# Substitutions in a nanobody against a bacterial GTPase

The surface this nanobody covers is mostly loops, with short stretches of helix and strand. It is rich in acidic side chains, with hydrophobic residues and a lysine among them. It belongs to a bacterial GTPase, of which the sequence here may be one domain.

Target: MSFRTHLESVVNQVEGALACSVMGFDGISVDTFQKDESAELDLNGAWVEYANLLTQLRNAAETLKTGTVSEVSVNSEKVLTVMRLVSPDYFLVLALHADGNFGKGRYVLRVTAPKVRAEL

Starting nanobody: QVQLQESGGGLVQAGGSLRLSCAVSGSSIRLYIMGWYRQAPGKQREFVASIKALGRAKYRDSVKGRFTISRDNAKNTVYLQMNSLKPEDTAVYYCNADRVIPLPSGEEYEYWGQGTQVTVSS

In silico complex, binder last:
């Protein structure tokens, strides 16, 4: 699978981006691109937590009959996280510094998702 | 091992200026929210200023307009420019690095320097 180019493009386009990953809902990272300065960060543990929460949100949306979940974001004091569903089995996750460009991050992730889906 | 080394403290007359520096080794400051705190004798440590990775700063109300925090990512160093100093600014000033994504397993993600004394005489 050749996700790396798409992930790198997301990270390079978005000011303040730390990393972008393709994640399975089973908590397994398929591929990750991190900037050089963030290479020492171990993101897998963090993404497992979000995979579990996103599964719970999908179950809640099913119960509430509000339709398919497309995007979840978590805006925290230290980091911004945007997650975008790609398929029933995979999602994209983008981590940004708290003063990063959140709006562009959301947009770039949205337009990248179909490109990643096409590679699955 | 992440280490923070403060410098630039000293004795200064009220109305004067000082510039504190915090040189960081063992990690890139790009991964942290960097900050300055201070503690006067018998008081709790209090927030002074912080700066995020892209330069957005926050200040304690009592120092706004007088103090400026900045970062130099190339030198891996954070600064606090302190102008119009008052006797109530007298304290030990500590540099702080707070990692934006903590490591799992209870690894340390917040680091402190040893402090530098600032004394403002009336």
């Amino acid at each position: 699978m050749s996700f790396r180019t798409h992930l790198e493009s997301v990270v390079n386009q978005v000011e303040g981006a730390l990393a972008c990953s393709v994640m399975g809902f089973d908590g397994i990272s398929v591929d990750t691109f991190q900037k050089d300065e963030s290479a020492e960060l171990d993101l897998n543990g963090a993404w497992v937590e979000y995979a579990n929460l996103l599964t719970q949100l999908r179950n809640a949306a099913e119960t509430l009959k509000t339709g398919t979940v497309s995007e979840v974001s978590v805006n925290s004091e230290k980091v911004l996280t945007v997650m975008r569903l790609v398929s029933p089995d995979y999602f994209l996750v983008l981590a940004l510094h708290a003063d990063g460009n959140f709006g562009k991050g959301r947009y770039v992730l949205r337009v990248t998702a179909p490109k990643v889906r096409a590679e699955l | 091992q992440v280490q923070l080394q403060e410098s630039g403290g000293g004795l200064v007359q009220a109305g004067g200026s000082l510039r504190l520096s915090c040189a960081v080794s063992g990690s890139s400051i790009r991964l942290y929210i960097m900050g300055w705190y201070r503690q006067a004798p018998g008081k709790q440590r209090e927030f002074v200023a912080s700066i995020k990775a892209l330069g957005r700063a926050k200040y304690r109300d009592s120092v706004k307009g007088r103090f400026t925090i900045s970062r130099d990512n190339a030198k891996n160093t954070v600064y606090l420019q302190m102008n119009s100093l008052k006797p109530e600014d007298t304290a030990v000033y500590y540099c702080n690095a707070d990692r934006v994504i903590p490591l799992p397993s209870g690894e340390e993600y917040e680091y402190w320097g040893q402090g530098t004394q600032v004394t403002v005489s009336s």

Numbering is sequential along each chain and follows no antibody scheme. At the start, the binder's CDR1 loop lies near target Glu37 and Glu40, CDR2 gathers around Asp99, and CDR3 reaches Glu40, Leu41, Leu43 and Lys78.

All interfaces here are predicted, and all binding changes are computed from them rather than measured. Each trial modifies the best design so far, called the reference.

## Trial 1: K52H and D98E

Q: What do histidine in CDR2 and a longer acid in CDR3 do?

A: The pair scores below the reference. Binder Lys52 rests against target Ala98 and Asp99, while binder Asp98 forms a salt bridge with target Lys78. The variant has no reliable placement, so the cost could come from either site.

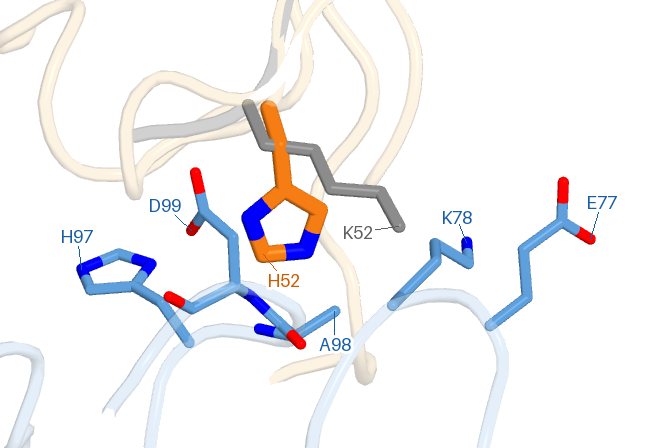
K52H laid onto the earlier pose near target Lys78, Ala98 and Asp99, with the old side chain gray, the new one orange and target residues blue. Only one of the repeated predictions is pictured each time, with dashes for its possible hydrogen bonds; a bond that most other predictions lack is treated as absent in the text.

## Trial 2: R30S

Q: How does serine compare with arginine in CDR1?

A: Predicted affinity falls. Binder Arg30 touches target Glu37 and makes a backbone hydrogen bond to His97. The variant's pose is uncertain, but serine plausibly lacks the reach and charge that suit a glutamate neighbor.

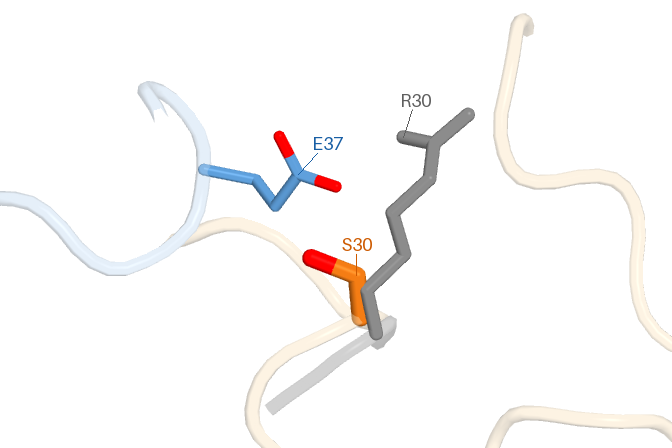
R30S beside target Glu37.

## Trial 3: K52D

Q: What follows from reversing a charge in CDR2?

A: The variant is predicted to bind worse, and cannot be placed with confidence. Aspartate may repel target Asp99, which the lysine contacts. Histidine in trial 1 also gives up length and most of the positive charge, so both may matter.

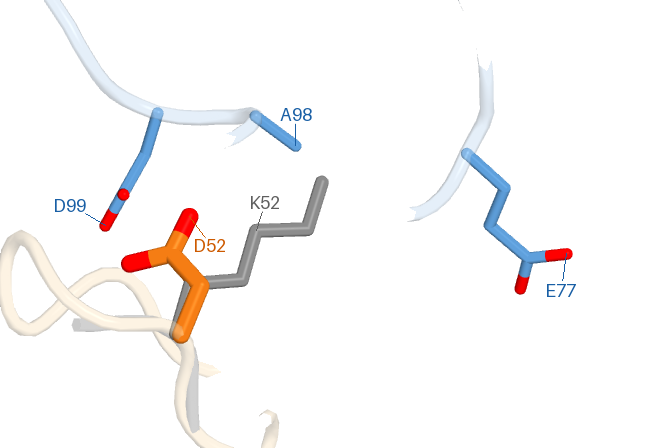
K52D laid onto the earlier pose, with target Glu77, Ala98 and Asp99.

## Trial 4: S27Y

Q: What does an aromatic ring do early in CDR1?

A: The predicted effect is negative. Binder Ser27 hydrogen-bonds to target Glu40, and tyrosine's hydroxyl may extend too far to do the same. No dependable pose is available to check this.

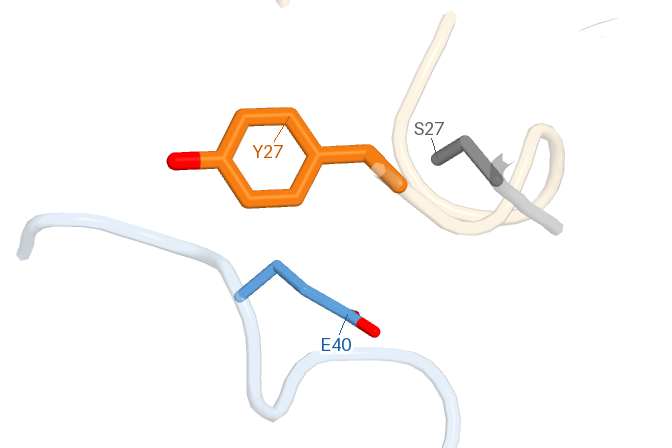
S27Y next to target Glu40.

## Trial 5: G55P and Y109F

Q: How do proline in CDR2 and phenylalanine in CDR3 fare?

A: They are predicted to impair binding, and leave the pose unresolved. Binder Gly55 makes a backbone hydrogen bond to target Asp99, whereas binder Tyr109 has no stable contact. Proline restricts the backbone and lacks an amide hydrogen, making it a suspect, though it is not tested alone.

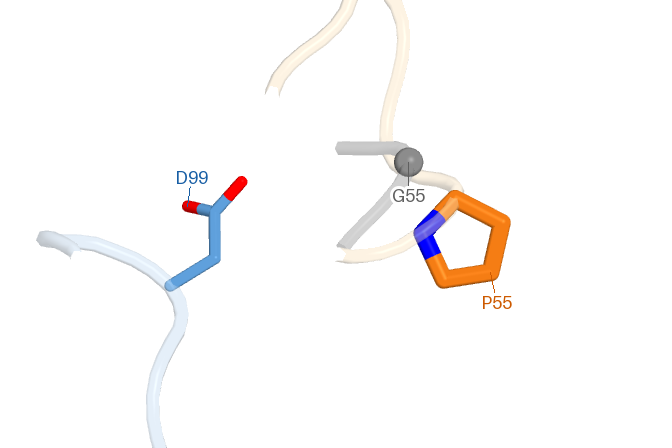
G55P beside target Asp99.

## Trial 6: S27P and P104M

Q: What if CDR1 gains a proline while CDR3 loses one?

A: The result scores below the reference, still the starting design. Binder position 27 loses a hydroxyl beside target Glu40, and methionine replaces a proline that only grazes target Asp42. With the placement uncertain, neither change can be singled out.

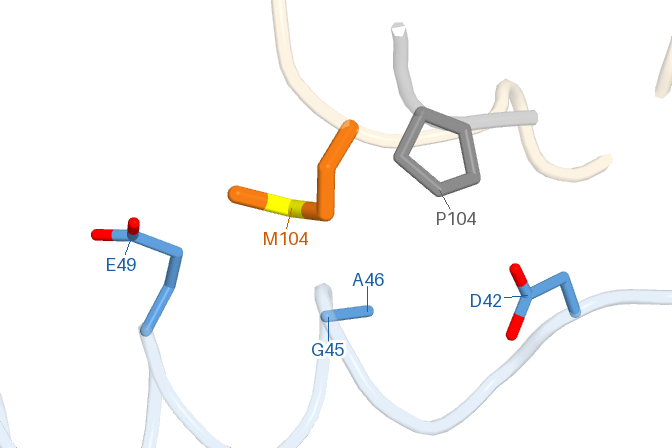
P104M with target Asp42, Gly45, Ala46 and Glu49.

## Trial 7: I101M

Q: How does methionine compare with isoleucine in CDR3?

A: Predicted affinity rises, and I101M joins the reference. Both side chains lie against target Leu41 and Leu43, but neighboring binder Val100 now also meets target Val79. Flexible, unbranched methionine may let the loop settle more closely onto this hydrophobic patch.

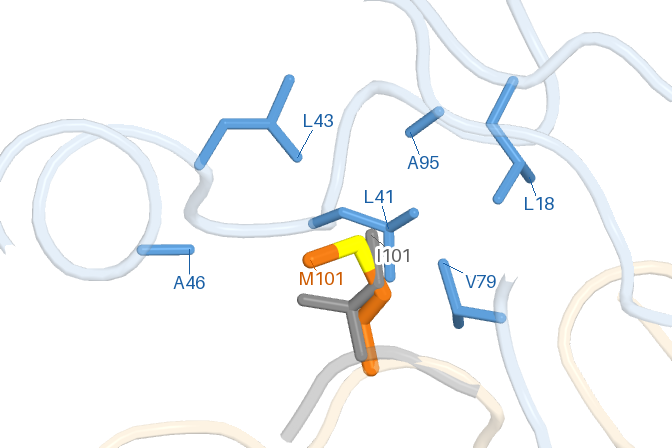
I101M among target residues including Leu41, Leu43 and Val79.

## Trial 8: R30K and K58N

Q: What comes of lysine in CDR1 and asparagine in CDR2?

A: The pair is predicted to bind better, and both are kept. Binder Lys30 retains arginine's contacts with target Glu37 and His97, while binder position 58 has no consistent contact before or after. The contacts do not explain the gain.

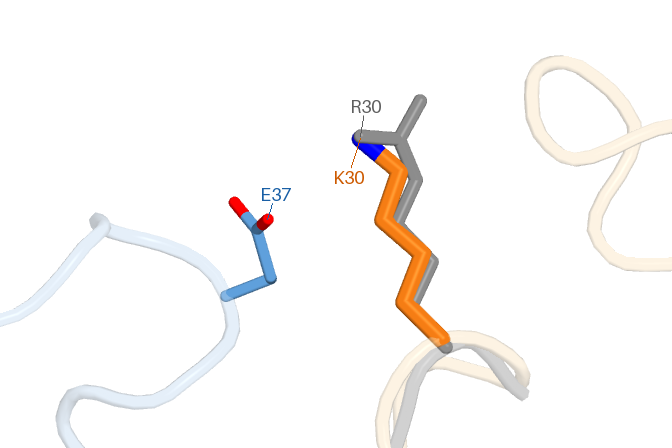
R30K beside target Glu37.

## Trial 9: R56L

Q: What happens when a CDR2 arginine becomes leucine?

A: Predicted binding is about the same, and the reference keeps arginine. Both residues touch target Asp99 and hydrogen-bond to it through the backbone, suggesting that charge matters little at this position.

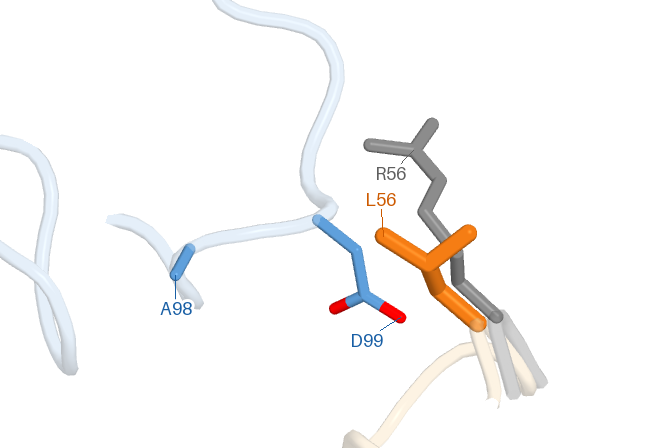
R56L with target Ala98 and Asp99.

## Trial 10: K30N and V100K

Q: What if CDR1 loses a lysine and CDR3 gains one?

A: Predicted affinity falls sharply, with no trustworthy pose. In the reference, binder Lys30 contacts target Glu37 and His97, and binder Val100 lies against target Lys78 and Val79. Asparagine may be too short, as serine may be, and the new lysine may repel target Lys78. Either could contribute.

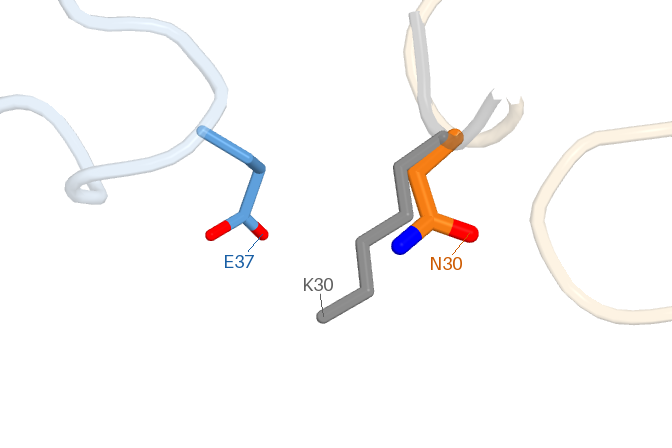
K30N laid onto the earlier pose beside target Glu37.

## Trial 11: P104K

Q: How does lysine fare in place of a CDR3 proline?

A: It scores above the reference and is carried forward. Binder Pro104 contacts only target Asp42. Lys104 lies along target Glu40, Leu41 and Asp42, hydrogen-bonds to the backbone of Ala39, and pairs backbone to backbone with Glu40. Removing proline frees an amide hydrogen, but so does methionine in trial 6. Lysine's charge may therefore matter too, although S27P clouds that comparison.

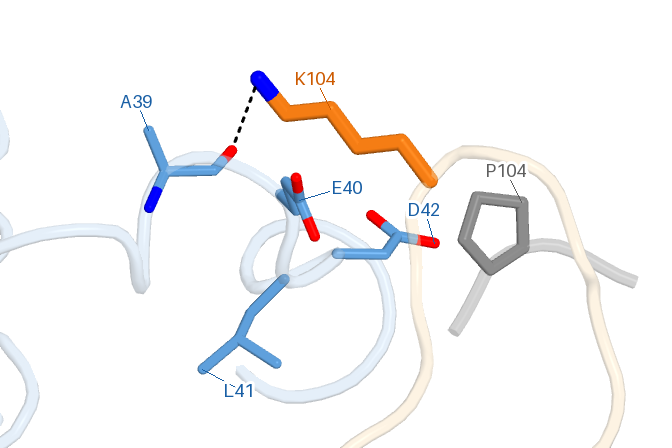
P104K along target Ala39, Glu40, Leu41 and Asp42.

## Trial 12: L54I and R99K

Q: What do conservative substitutions in CDR2 and CDR3 do?

A: Their predicted effect is negative, so both are dropped. Binder Ile54 keeps leucine's contacts with target Glu15, Gly16 and Asp99. Binder Arg99, by now only brushing target Leu41 and Lys78, gives way to a lysine that forms a salt bridge with target Glu40. These contacts leave the loss unexplained.

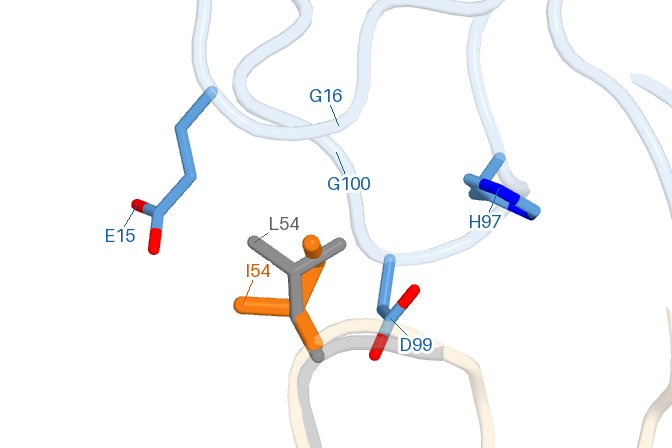
L54I near target Glu15, Gly16 and Asp99.

## Trial 13: A53I and L103F

Q: How do larger hydrophobic residues in CDR2 and CDR3 fare?

A: The variant scores far below the reference. Binder Ala53 sits against target His97, and binder Leu103 against target Glu40. Extra bulk could crowd either site, but the variant has no convincing placement to show which.

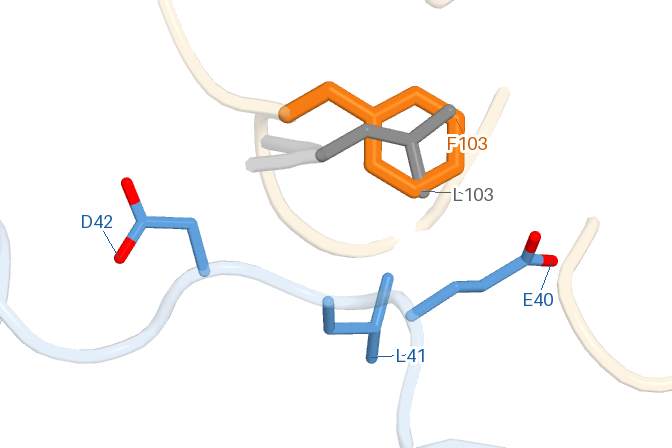
L103F with target Glu40, Leu41 and Asp42.

## Trial 14: I33D and L103V

Q: What follows from aspartate in CDR1 and valine in CDR3?

A: Together they are predicted to impair binding, and neither is kept. Binder Ile33 leans on target Lys78, which aspartate hardly reaches despite its opposite charge. Binder Val103 still touches target Glu40, and binder Lys52 gains a hydrogen bond to the backbone of target Glu77. Lost packing on Lys78 is a plausible cause, though it is not isolated.

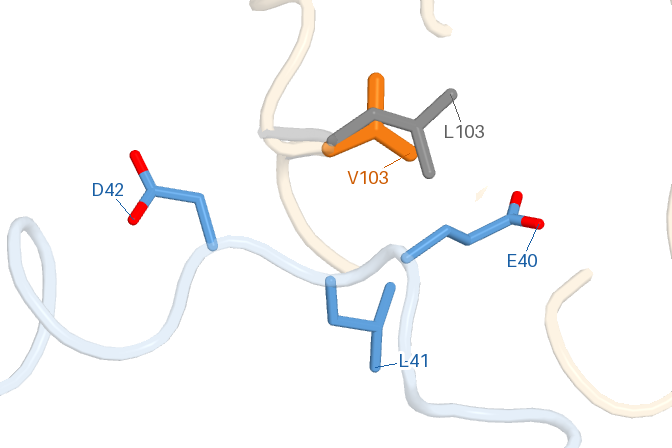
L103V with target Glu40, Leu41 and Asp42.

## Trial 15: L31R

Q: What does arginine do in place of a CDR1 leucine?

A: The design is predicted to bind far worse. Binder Leu31 nestles against target Ser38 and Leu41, whereas arginine contacts Glu37 instead. Binder Lys30 also loses its backbone hydrogen bond to target His97, suggesting that leucine helps hold CDR1 in position.

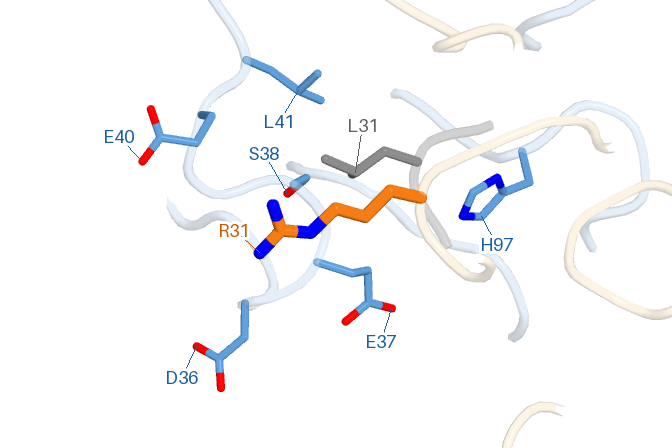
L31R near target Glu37, Ser38, Leu41 and His97.

## Trial 16: P102R and Y109D

Q: What happens when CDR3 gains two opposite charges?

A: The predicted effect is positive, and both enter the reference. Binder Arg102 keeps proline's backbone hydrogen bond with target Asp42 and adds packing and a salt bridge to it. Binder Arg99 and Val100 gain contacts with target Leu41 and His97 respectively, while binder Leu31 leaves target Ser38. Position 109 has no lasting contact either way, so the salt bridge is a tempting explanation, but the substitutions are not tested separately.

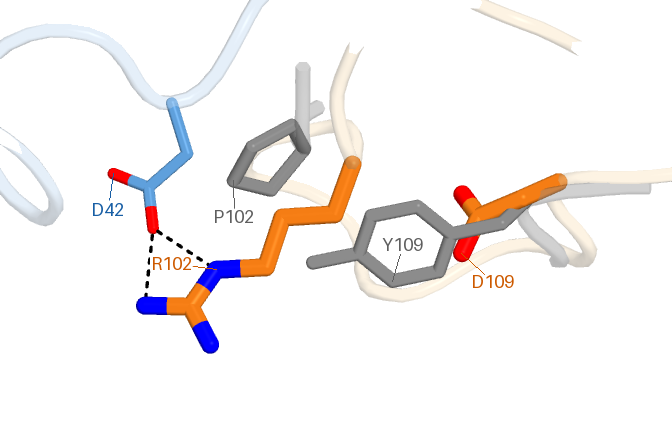
P102R and Y109D, shown with target Asp42.

## Trial 17: L103K

Q: How does lysine compare with leucine in CDR3?

A: It scores about level with the reference, so leucine stays. Binder Leu103 touches target Glu40 and Leu41, while lysine keeps only Glu40, and binder Arg102 loses its packing against target Asp42. Any charge attraction may be offset by the lost contacts.

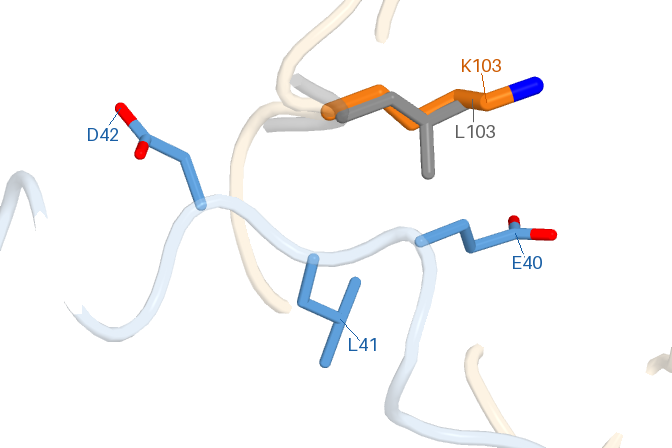
L103K with target Glu40, Leu41 and Asp42.

## The final design

The best design comes from trial 16 and carries R30K, K58N, I101M, P102R, P104K and Y109D. It is predicted to bind far better than the start, with a confidently modelled interface.

Final nanobody: QVQLQESGGGLVQAGGSLRLSCAVSGSSIKLYIMGWYRQAPGKQREFVASIKALGRANYRDSVKGRFTISRDNAKNTVYLQMNSLKPEDTAVYYCNADRVMRLKSGEEDEYWGQGTQVTVSS

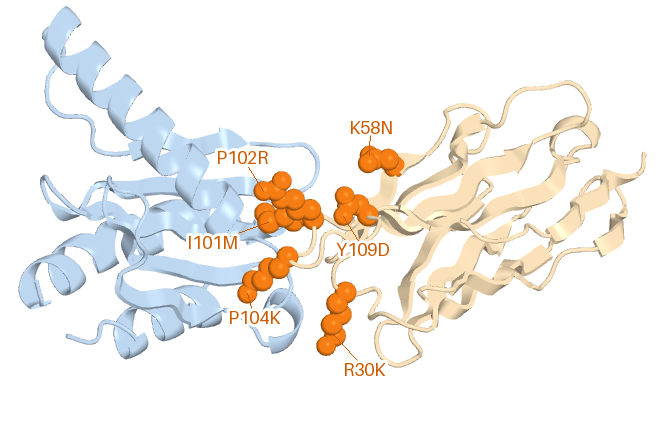
The final complex, with the target pale blue, the binder pale orange and side chains that differ from the start as orange spheres.

## What this target wants from a binder

The predictions favor a CDR3 that follows the target from Ala39 to Leu43. Long, positive side chains at binder positions 102 and 104 suit this acidic stretch, alongside backbone hydrogen bonds. Hydrophobic Val100, Met101 and Leu103 between them cover target Leu41, Leu43 and Val79.

Around target His97 and Asp99, they favor keeping binder Lys52, small Ala53, Leu54 and Gly55. Positions 54 to 56 bond through the backbone, and 56 accepts arginine or leucine. Target Lys78 is met by the binder's hydrophobic Ile33 and acidic Asp98. CDR1 does best with leucine at 31, serine at 27 and a long basic residue at 30, although the last two are not among the final contacts.

The predictions argue against adding positive charge indiscriminately: arginine at 31 is very costly, as is the pair containing lysine at 100. Aspartate at 52 and tyrosine at 27 are also disfavored. On the weaker evidence of paired substitutions, so are proline at 55, aspartate at 33 and extra bulk at 53 or 103.